Mutations in an antibody Fv directed at a helix-turn-helix protein

The target was a DNA-binding helix-turn-helix protein, or possibly one domain of it. The site comprised a short loop bearing a phenylalanine, the helices on either side, and a neighbouring helix end with an acidic residue. All structures and binding outcomes described here were computed, not measured.

Target sequence: MNRFRVRSGALEKIMQERFLSVLELSKISGLSRPSLYSIINEKVSYVRVANCKKLADALEVSVEDIFFIENDDR

Starting Fv: VH: EVQLVESGGGLVQPGRSLRLSCAASGFSFSNFVMHWARQVPGKGLEWVSGINPDGSVKEYADSVKGRFAMSRDNAKNSLYLEMNSLRTEDTALYYCAKFPDADYDDEEYLKDVWGQGTTVTVSS VL: DIQMTQSPSSLSASVGDRVTITCRASQSVVILLSWYQQKPGKAPKLLINSATTLQSGVPPWFSGSGSGTDFTLTISSLQPEDFATYYCQQRFKPPYTFGQGTKVEIK

Residues are numbered sequentially along each chain, not by an antibody scheme. Binder residues carry the prefix HC (heavy chain) or LC (light chain), and those without a prefix belong to the target. Each step was made on the best design so far, the incumbent, and compared with it.

In the starting model, target Phe19 was surrounded by HC Val33, HC Asn52, HC Val57, HC Glu59, LC Pro94 and LC Tyr96. CDR-H3 lay along Ser21, Val22 and Leu23, CDR-L1 covered Glu24, Lys27 and Ile28, and CDR-L3 reached Arg18, Leu59 and Glu60.

1. Under HC Val57Phe, HC Asp103Ile and LC Ser28Thr, the interface was predicted to become weaker. HC Asp103 in CDR-H3 had hydrogen-bonded to the backbone of Val22 and Leu23, which an isoleucine side chain cannot do. HC Val57 had rested against Gln16 and Phe19, and LC Ser28 had hydrogen-bonded to Glu60. The variant could not be placed reliably on the target, so loss of the aspartate's bonds was only one plausible cause.

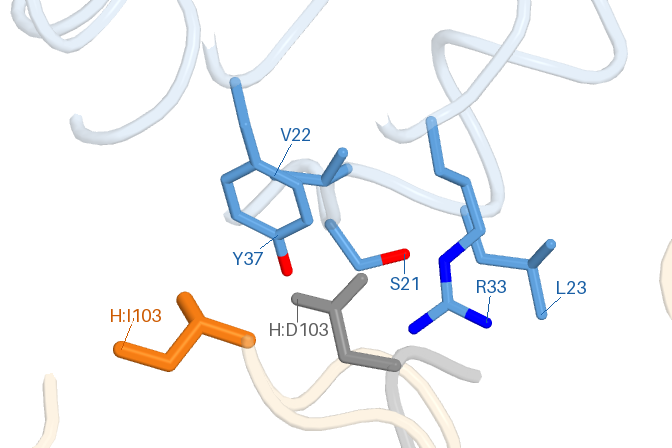
HC Asp103Ile, overlaid on the earlier pose, with the old side chain in gray, the new in orange, and target Ser21, Val22, Leu23, Arg33 and Tyr37 in blue. Here and below, any dashes link polar atoms that lie close in one sampled model; only those that persist from model to model count as bonds in the text.

2. Once LC Lys93Asp was introduced, the modelled interaction weakened greatly. The CDR-L3 lysine had lain against Arg18, and the variant gave no dependable pose. An acid might have seemed a better partner for arginine, but aspartate lacks lysine's long aliphatic stem, and this loop also faced the acidic Glu60. Either factor may have contributed, and the lysine was retained.

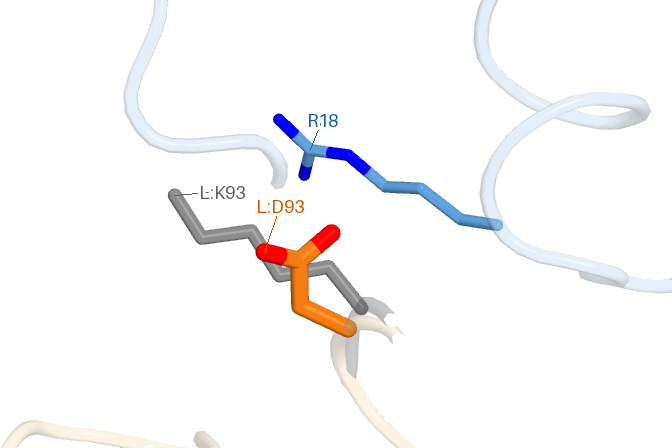
LC Lys93Asp beside target Arg18.

3. The HC Asp101Tyr variant was set against the incumbent, and its predicted binding was superior. The CDR-H3 aspartate had only grazed Ser21, whereas the tyrosine lightly touched Phe19, Leu20 and Ser21. The gain came even though HC Asp103 lost its contact with Ser21 and its bond to Val22, and LC Pro94 left Glu17. An uncharged aromatic ring probably suited this partly hydrophobic loop better than a carboxylate. The mutation was carried forward.

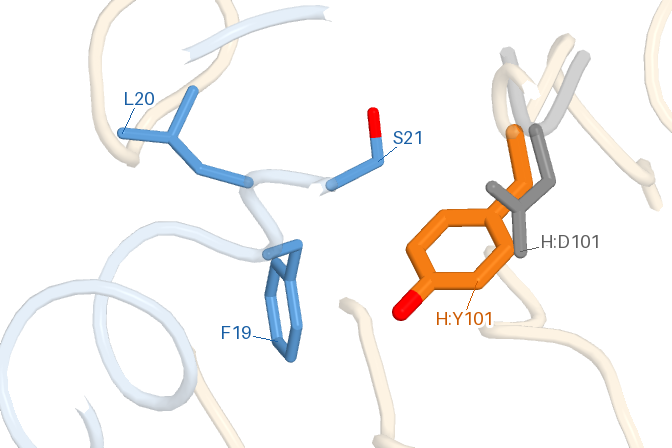
HC Asp101Tyr with target Phe19, Leu20 and Ser21.

4. Following HC Glu59Lys, LC Ile31Gln and LC Arg91Ile, the target was expected to be bound less well than by the incumbent. HC Lys59 in CDR-H2 kept the contact with Phe19 and added a salt bridge to Glu17. However, LC Gln31 gave up the isoleucine's packing against Lys27, and LC Ile91 removed a positive charge near Glu24. These losses may have outweighed the new ion pair, and the set was discarded.

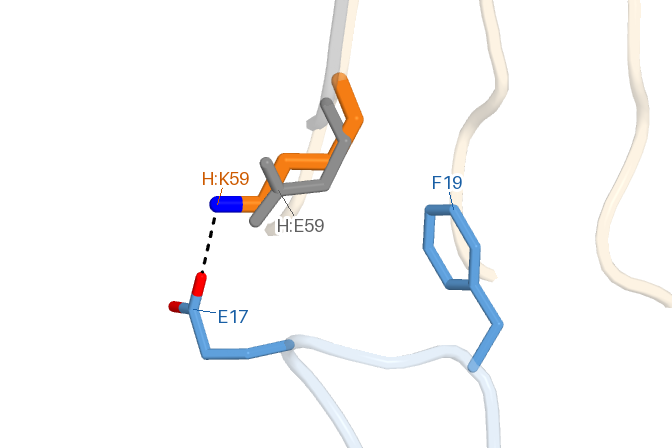
HC Glu59Lys with target Glu17 and Phe19.

5. LC Ser50Thr was annotated as roughly neutral for predicted affinity. In CDR-L2, the serine had been at the edge of contact with Lys27, while the threonine packed against it and formed a hydrogen bond. Elsewhere, the HC Ala102 backbone bonded to Ser21 and LC Ile31 reached Ile28, but LC Gln27 lost a bond to Glu60. The added contacts brought no clear benefit, and the incumbent stood.

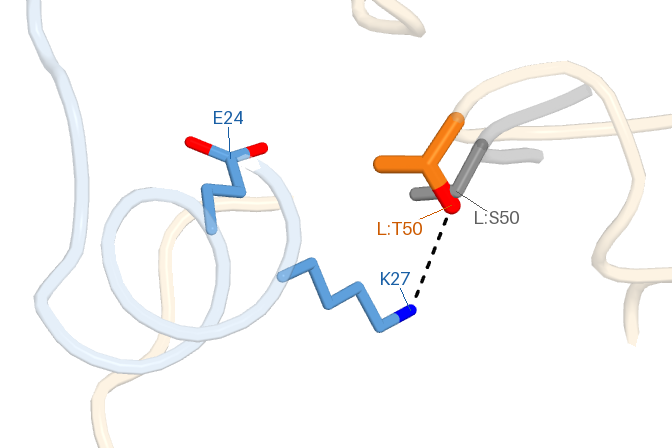
LC Ser50Thr with target Glu24 and Lys27.

6. Following HC Asn52Thr, LC Leu32Asn and LC Tyr96Leu, computed binding was reduced. HC Thr52 still met Phe19. LC Leu32 in CDR-L1 had packed against Glu24 and Ile28, whereas the polar asparagine only brushed Leu20 and Ile28. LC Leu96 lost the tyrosine's bond to the Arg18 backbone and most of its contact with Phe19. Poorer nonpolar cover of the helix was a reasonable explanation, although no mutation was isolated. None was kept.

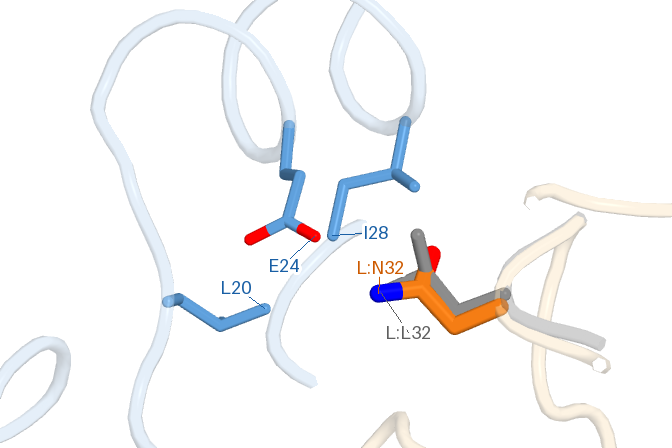
LC Leu32Asn with target Leu20, Glu24 and Ile28.

7. Under HC Tyr104Ser, LC Thr52Ser and LC Phe92Tyr, the interface was predicted to become stronger. LC Phe92 in CDR-L3 had rested on Ala58, Leu59 and Glu60. The tyrosine stayed against Glu60 and hydrogen-bonded to the Ala58 backbone, plausibly because carbonyls at a helix end are free to accept a hydroxyl. HC Ser104 gave up packing on Leu23, while neighbouring HC Asp103 regained its bond to Val22. LC position 52 made no lasting contact in either form. All three mutations were carried forward, with their shares of the gain unresolved.

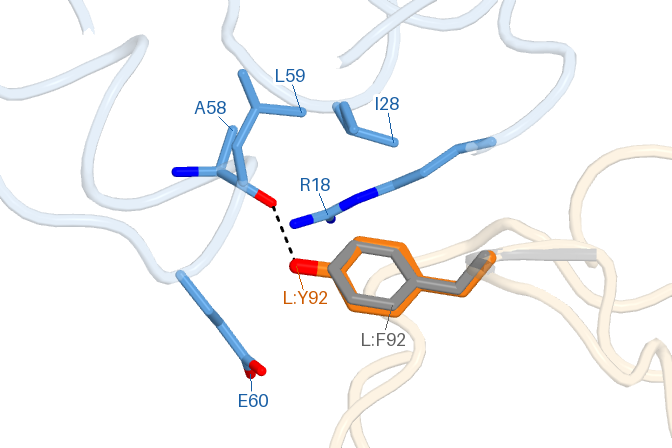
LC Phe92Tyr with target Arg18, Ile28, Ala58, Leu59 and Glu60.

8. Once HC Asn52His, HC Ala102Thr and LC Lys93Phe were introduced, the modelled interaction weakened sharply. HC His52 contacted Gln16 in place of Phe19, and HC Thr102 remained as peripheral as the alanine. LC Phe93 still lay against Arg18 and removed a pairing of like charges. As in step 2, the lysine's charge may have been useful near Glu60, but disturbed packing around Phe19 could also account for the result. The variant was dropped.

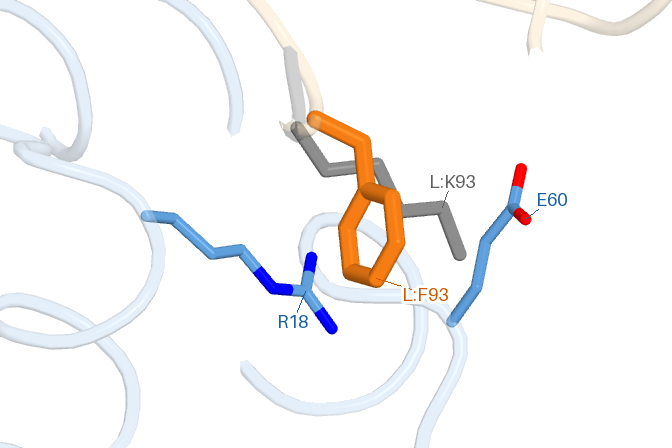
LC Lys93Phe with target Arg18 and Glu60.

9. The variant carrying HC Ala102Ser, LC Ile31Leu and LC Tyr96Ile was compared with the incumbent, and its predicted binding was superior. HC Ser102 made a backbone hydrogen bond to Ser21, which the alanine had only skimmed. LC Leu31 loosened the contact with Lys27, and LC Ile96 lost the tyrosine's contacts with Arg18 and Phe19. Meanwhile, LC Ser50 bonded to Lys27 and LC Tyr92 reached Ile28. A small resettling of the interface may have repaid the losses, though the contacts did not fully explain the gain. All three mutations were adopted.

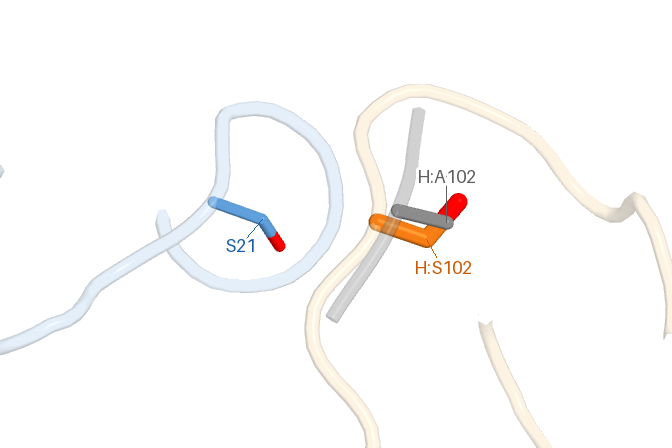
HC Ala102Ser beside target Ser21.

10. Following HC Glu59Gln, HC Ser102Asn and LC Leu32Pro, the target was expected to be bound far less well than by the incumbent. HC Gln59 stayed on Phe19 and bonded to the Glu17 backbone. LC Pro32, however, lost the leucine's hold on Glu24 and Ile28, and HC Asn102 lost the bond to Ser21. The bonds from HC Asp103 to Val22 and from LC Ser50 to Lys27 also disappeared. Together with step 6, this suggested a need for leucine's nonpolar reach at LC position 32. The set was rejected.

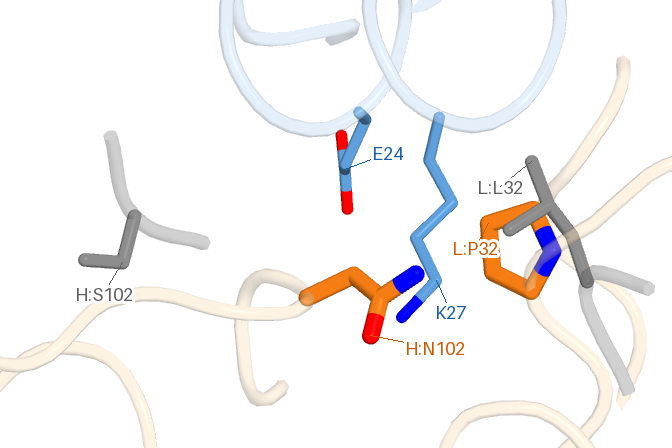
HC Ser102Asn and LC Leu32Pro with target Glu24 and Lys27, the earlier binder overlaid on the new pose.

11. The combination of LC Ser50Thr, LC Thr53Ser and LC Arg91Gly was annotated as about neutral for predicted affinity. LC Thr50 engaged Lys27 as the serine had, and LC Ser53 turned a marginal contact with that lysine into a hydrogen bond. LC Gly91 gave up the salt bridge that the arginine had by then formed with Glu24, and HC Tyr101 lost packing against Leu20. Gains and losses may have cancelled, and the incumbent was retained.

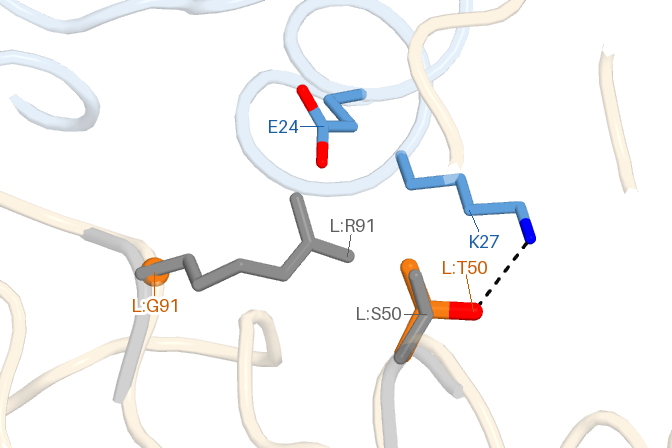
LC Arg91Gly and LC Ser50Thr with target Glu24 and Lys27.

12. Following HC Val33Thr, HC Asn52Ala and LC Tyr92Glu, computed binding was greatly reduced. HC Val33 and HC Asn52 had both flanked Phe19, and LC Tyr92 had linked Ile28, Ala58 and Glu60. No trustworthy pose emerged, so any explanation rested on chemistry alone. The residues around Phe19 became more polar or smaller, and a carboxylate replaced an aromatic ring beside Glu60, where repulsion was likely. The mutations were not kept.

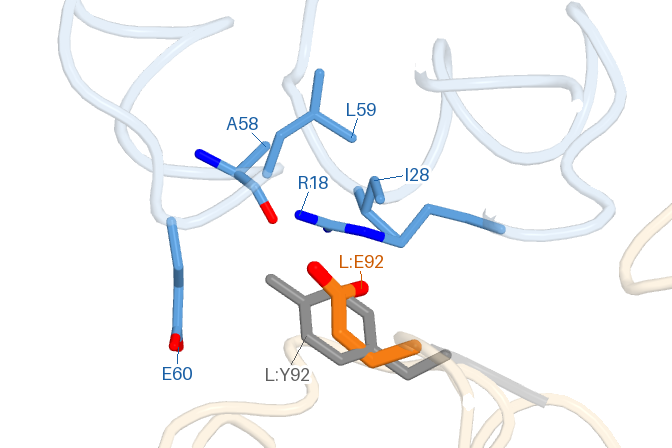
LC Tyr92Glu with target Arg18, Ile28, Ala58, Leu59 and Glu60.

13. Under HC Ile51Leu, LC Leu31Ser and LC Arg91Trp, the interface was predicted to become much weaker. HC position 51 stayed at the margin of Phe19, and LC Ser31 kept only a faint contact with Ile28. LC Trp91 exchanged the Glu24 salt bridge for packing against Leu20 and Glu24. CDR-H3 gained contacts with Ser21 and Glu24, but HC Tyr101 left Leu20 and LC Ser50 lost its bond to Lys27. Since the salt bridge had been dispensable in step 11, crowding by tryptophan or loss of LC Leu31 seemed likelier causes. The incumbent remained.

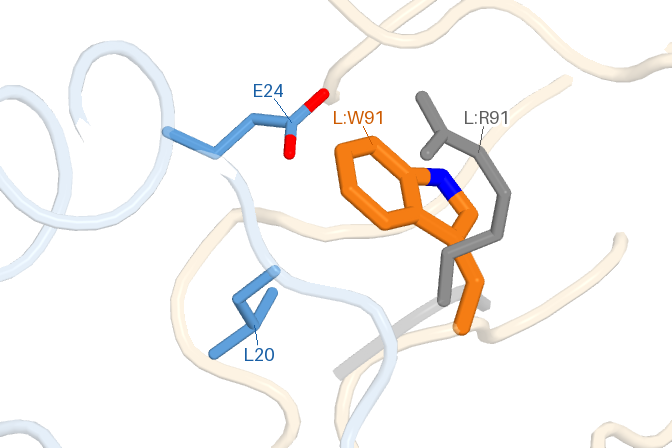
LC Arg91Trp with target Leu20 and Glu24.

14. Once HC Val33Lys was introduced, the modelled interaction weakened greatly. The lysine in CDR-H1 still touched Phe19, but HC Asn52 no longer did, and the bonds from HC Ser102 to Ser21 and from LC Ser50 to Lys27 were lost. A long, charged side chain probably fitted poorly beside the aromatic ring and shifted the wider interface. The valine was retained.

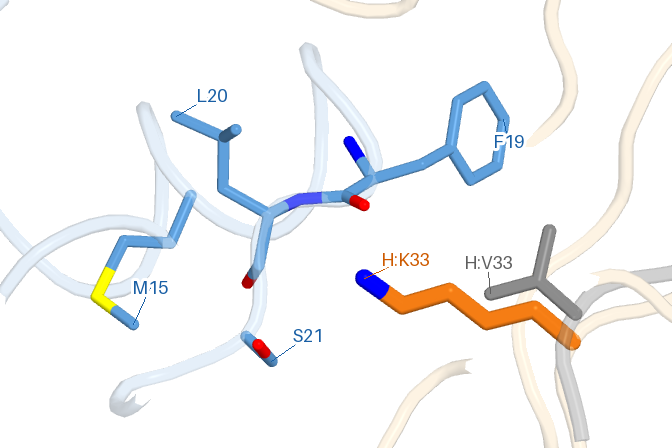
HC Val33Lys with target Met15, Phe19, Leu20 and Ser21.

15. The variant carrying HC Ser56Asp, HC Tyr101Asp and LC Val30Ala was set against the incumbent, and its predicted binding was far inferior. HC position 56 remained out of steady contact, and LC Ala30 still met Ile28. HC Tyr101 had covered Phe19, Leu20 and Ser21, whereas the aspartate bonded to Ser21 but sat close to the like charge of Glu24. HC Ser102 and HC Asp103 lost their bonds to Ser21 and Val22, respectively, and new contacts, including a salt bridge from HC Asp103 to Lys27, did not compensate. The result agreed with the preference for tyrosine isolated in step 3, and the set was discarded.

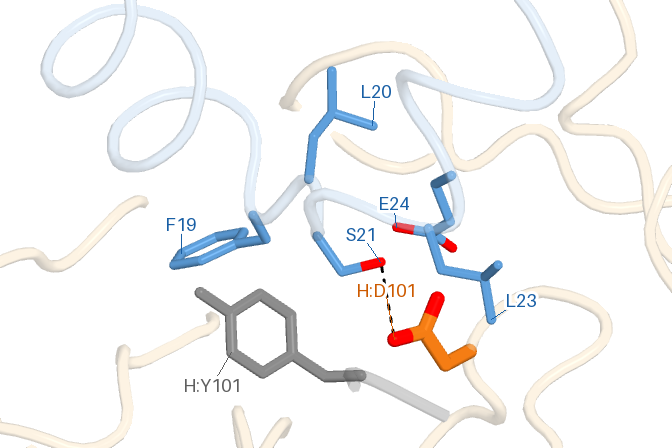
HC Tyr101Asp with target Phe19, Leu20, Ser21, Leu23 and Glu24.

16. Following HC Val57Ala, HC Glu107Asp and LC Ser50Thr, the target was expected to be bound better than by the incumbent. HC Ala57 in CDR-H2 kept the valine's contact with Gln16, HC position 107 had no stable partner on the target, and LC Thr50 held Lys27 as the serine had. HC Tyr101 lost its packing against Leu20. These contacts did not explain the improvement, and LC Ser50Thr alone had been neutral in an earlier background. All three mutations were kept.

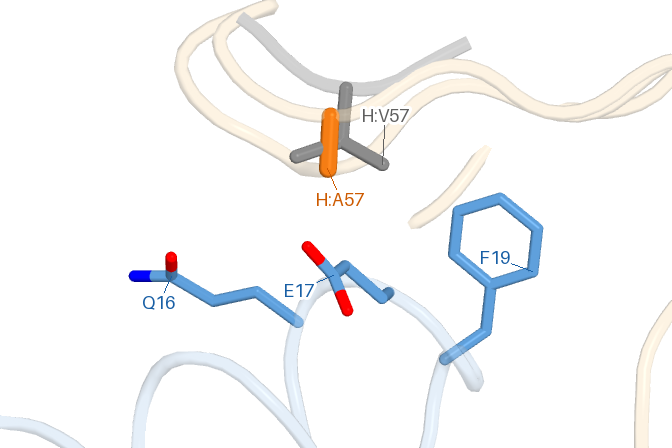
HC Val57Ala with target Gln16, Glu17 and Phe19.

The design from step 16 was the best overall, with a confidently modelled interface and predicted binding far better than at the start. It carried HC Val57Ala, HC Asp101Tyr, HC Ala102Ser, HC Tyr104Ser and HC Glu107Asp, together with LC Ile31Leu, LC Ser50Thr, LC Thr52Ser, LC Phe92Tyr and LC Tyr96Ile.

Final Fv: VH: EVQLVESGGGLVQPGRSLRLSCAASGFSFSNFVMHWARQVPGKGLEWVSGINPDGSAKEYADSVKGRFAMSRDNAKNSLYLEMNSLRTEDTALYYCAKFPYSDSDDDEYLKDVWGQGTTVTVSS VL: DIQMTQSPSSLSASVGDRVTITCRASQSVVLLLSWYQQKPGKAPKLLINTASTLQSGVPPWFSGSGSGTDFTLTISSLQPEDFATYYCQQRYKPPITFGQGTKVEIK

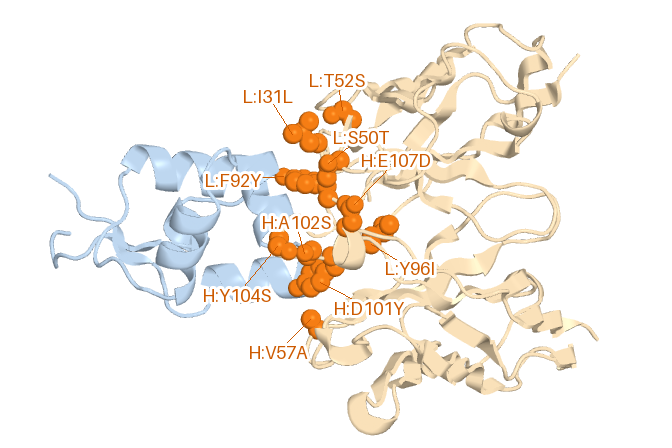
The final complex, with the target in pale blue, the binder in pale orange and side chains that differ from the start as orange spheres.

The predictions favored a binder that enclosed target Phe19 with a compact nonpolar residue at HC position 33 and a tyrosine at HC position 101, supported by HC Asn52, HC Glu59 and LC Pro94. In the best model, CDR-H3 added polar anchors: the HC Ser102 backbone to Ser21, HC Asp103 to the Val22 backbone, and HC Asp105 to Arg33. The favored light chain placed nonpolar LC Val30 and LC Leu32 on Ile28, a small hydroxyl residue at LC position 50 on Lys27, and LC Tyr92 at the Ala58 backbone. LC Lys93 lay along Arg18 and paired with Glu60, while the pairing of LC Arg91 with Glu24 appeared replaceable.

Single mutations argued against lysine at HC position 33 and aspartate at HC position 101 or LC position 93. Combined mutations argued, less directly, against replacing HC Asn52, HC Asp103 or LC Leu32, and against tryptophan at LC position 91 or an acid at LC position 92. An added hydrogen bond or salt bridge was not in itself enough to improve predicted binding.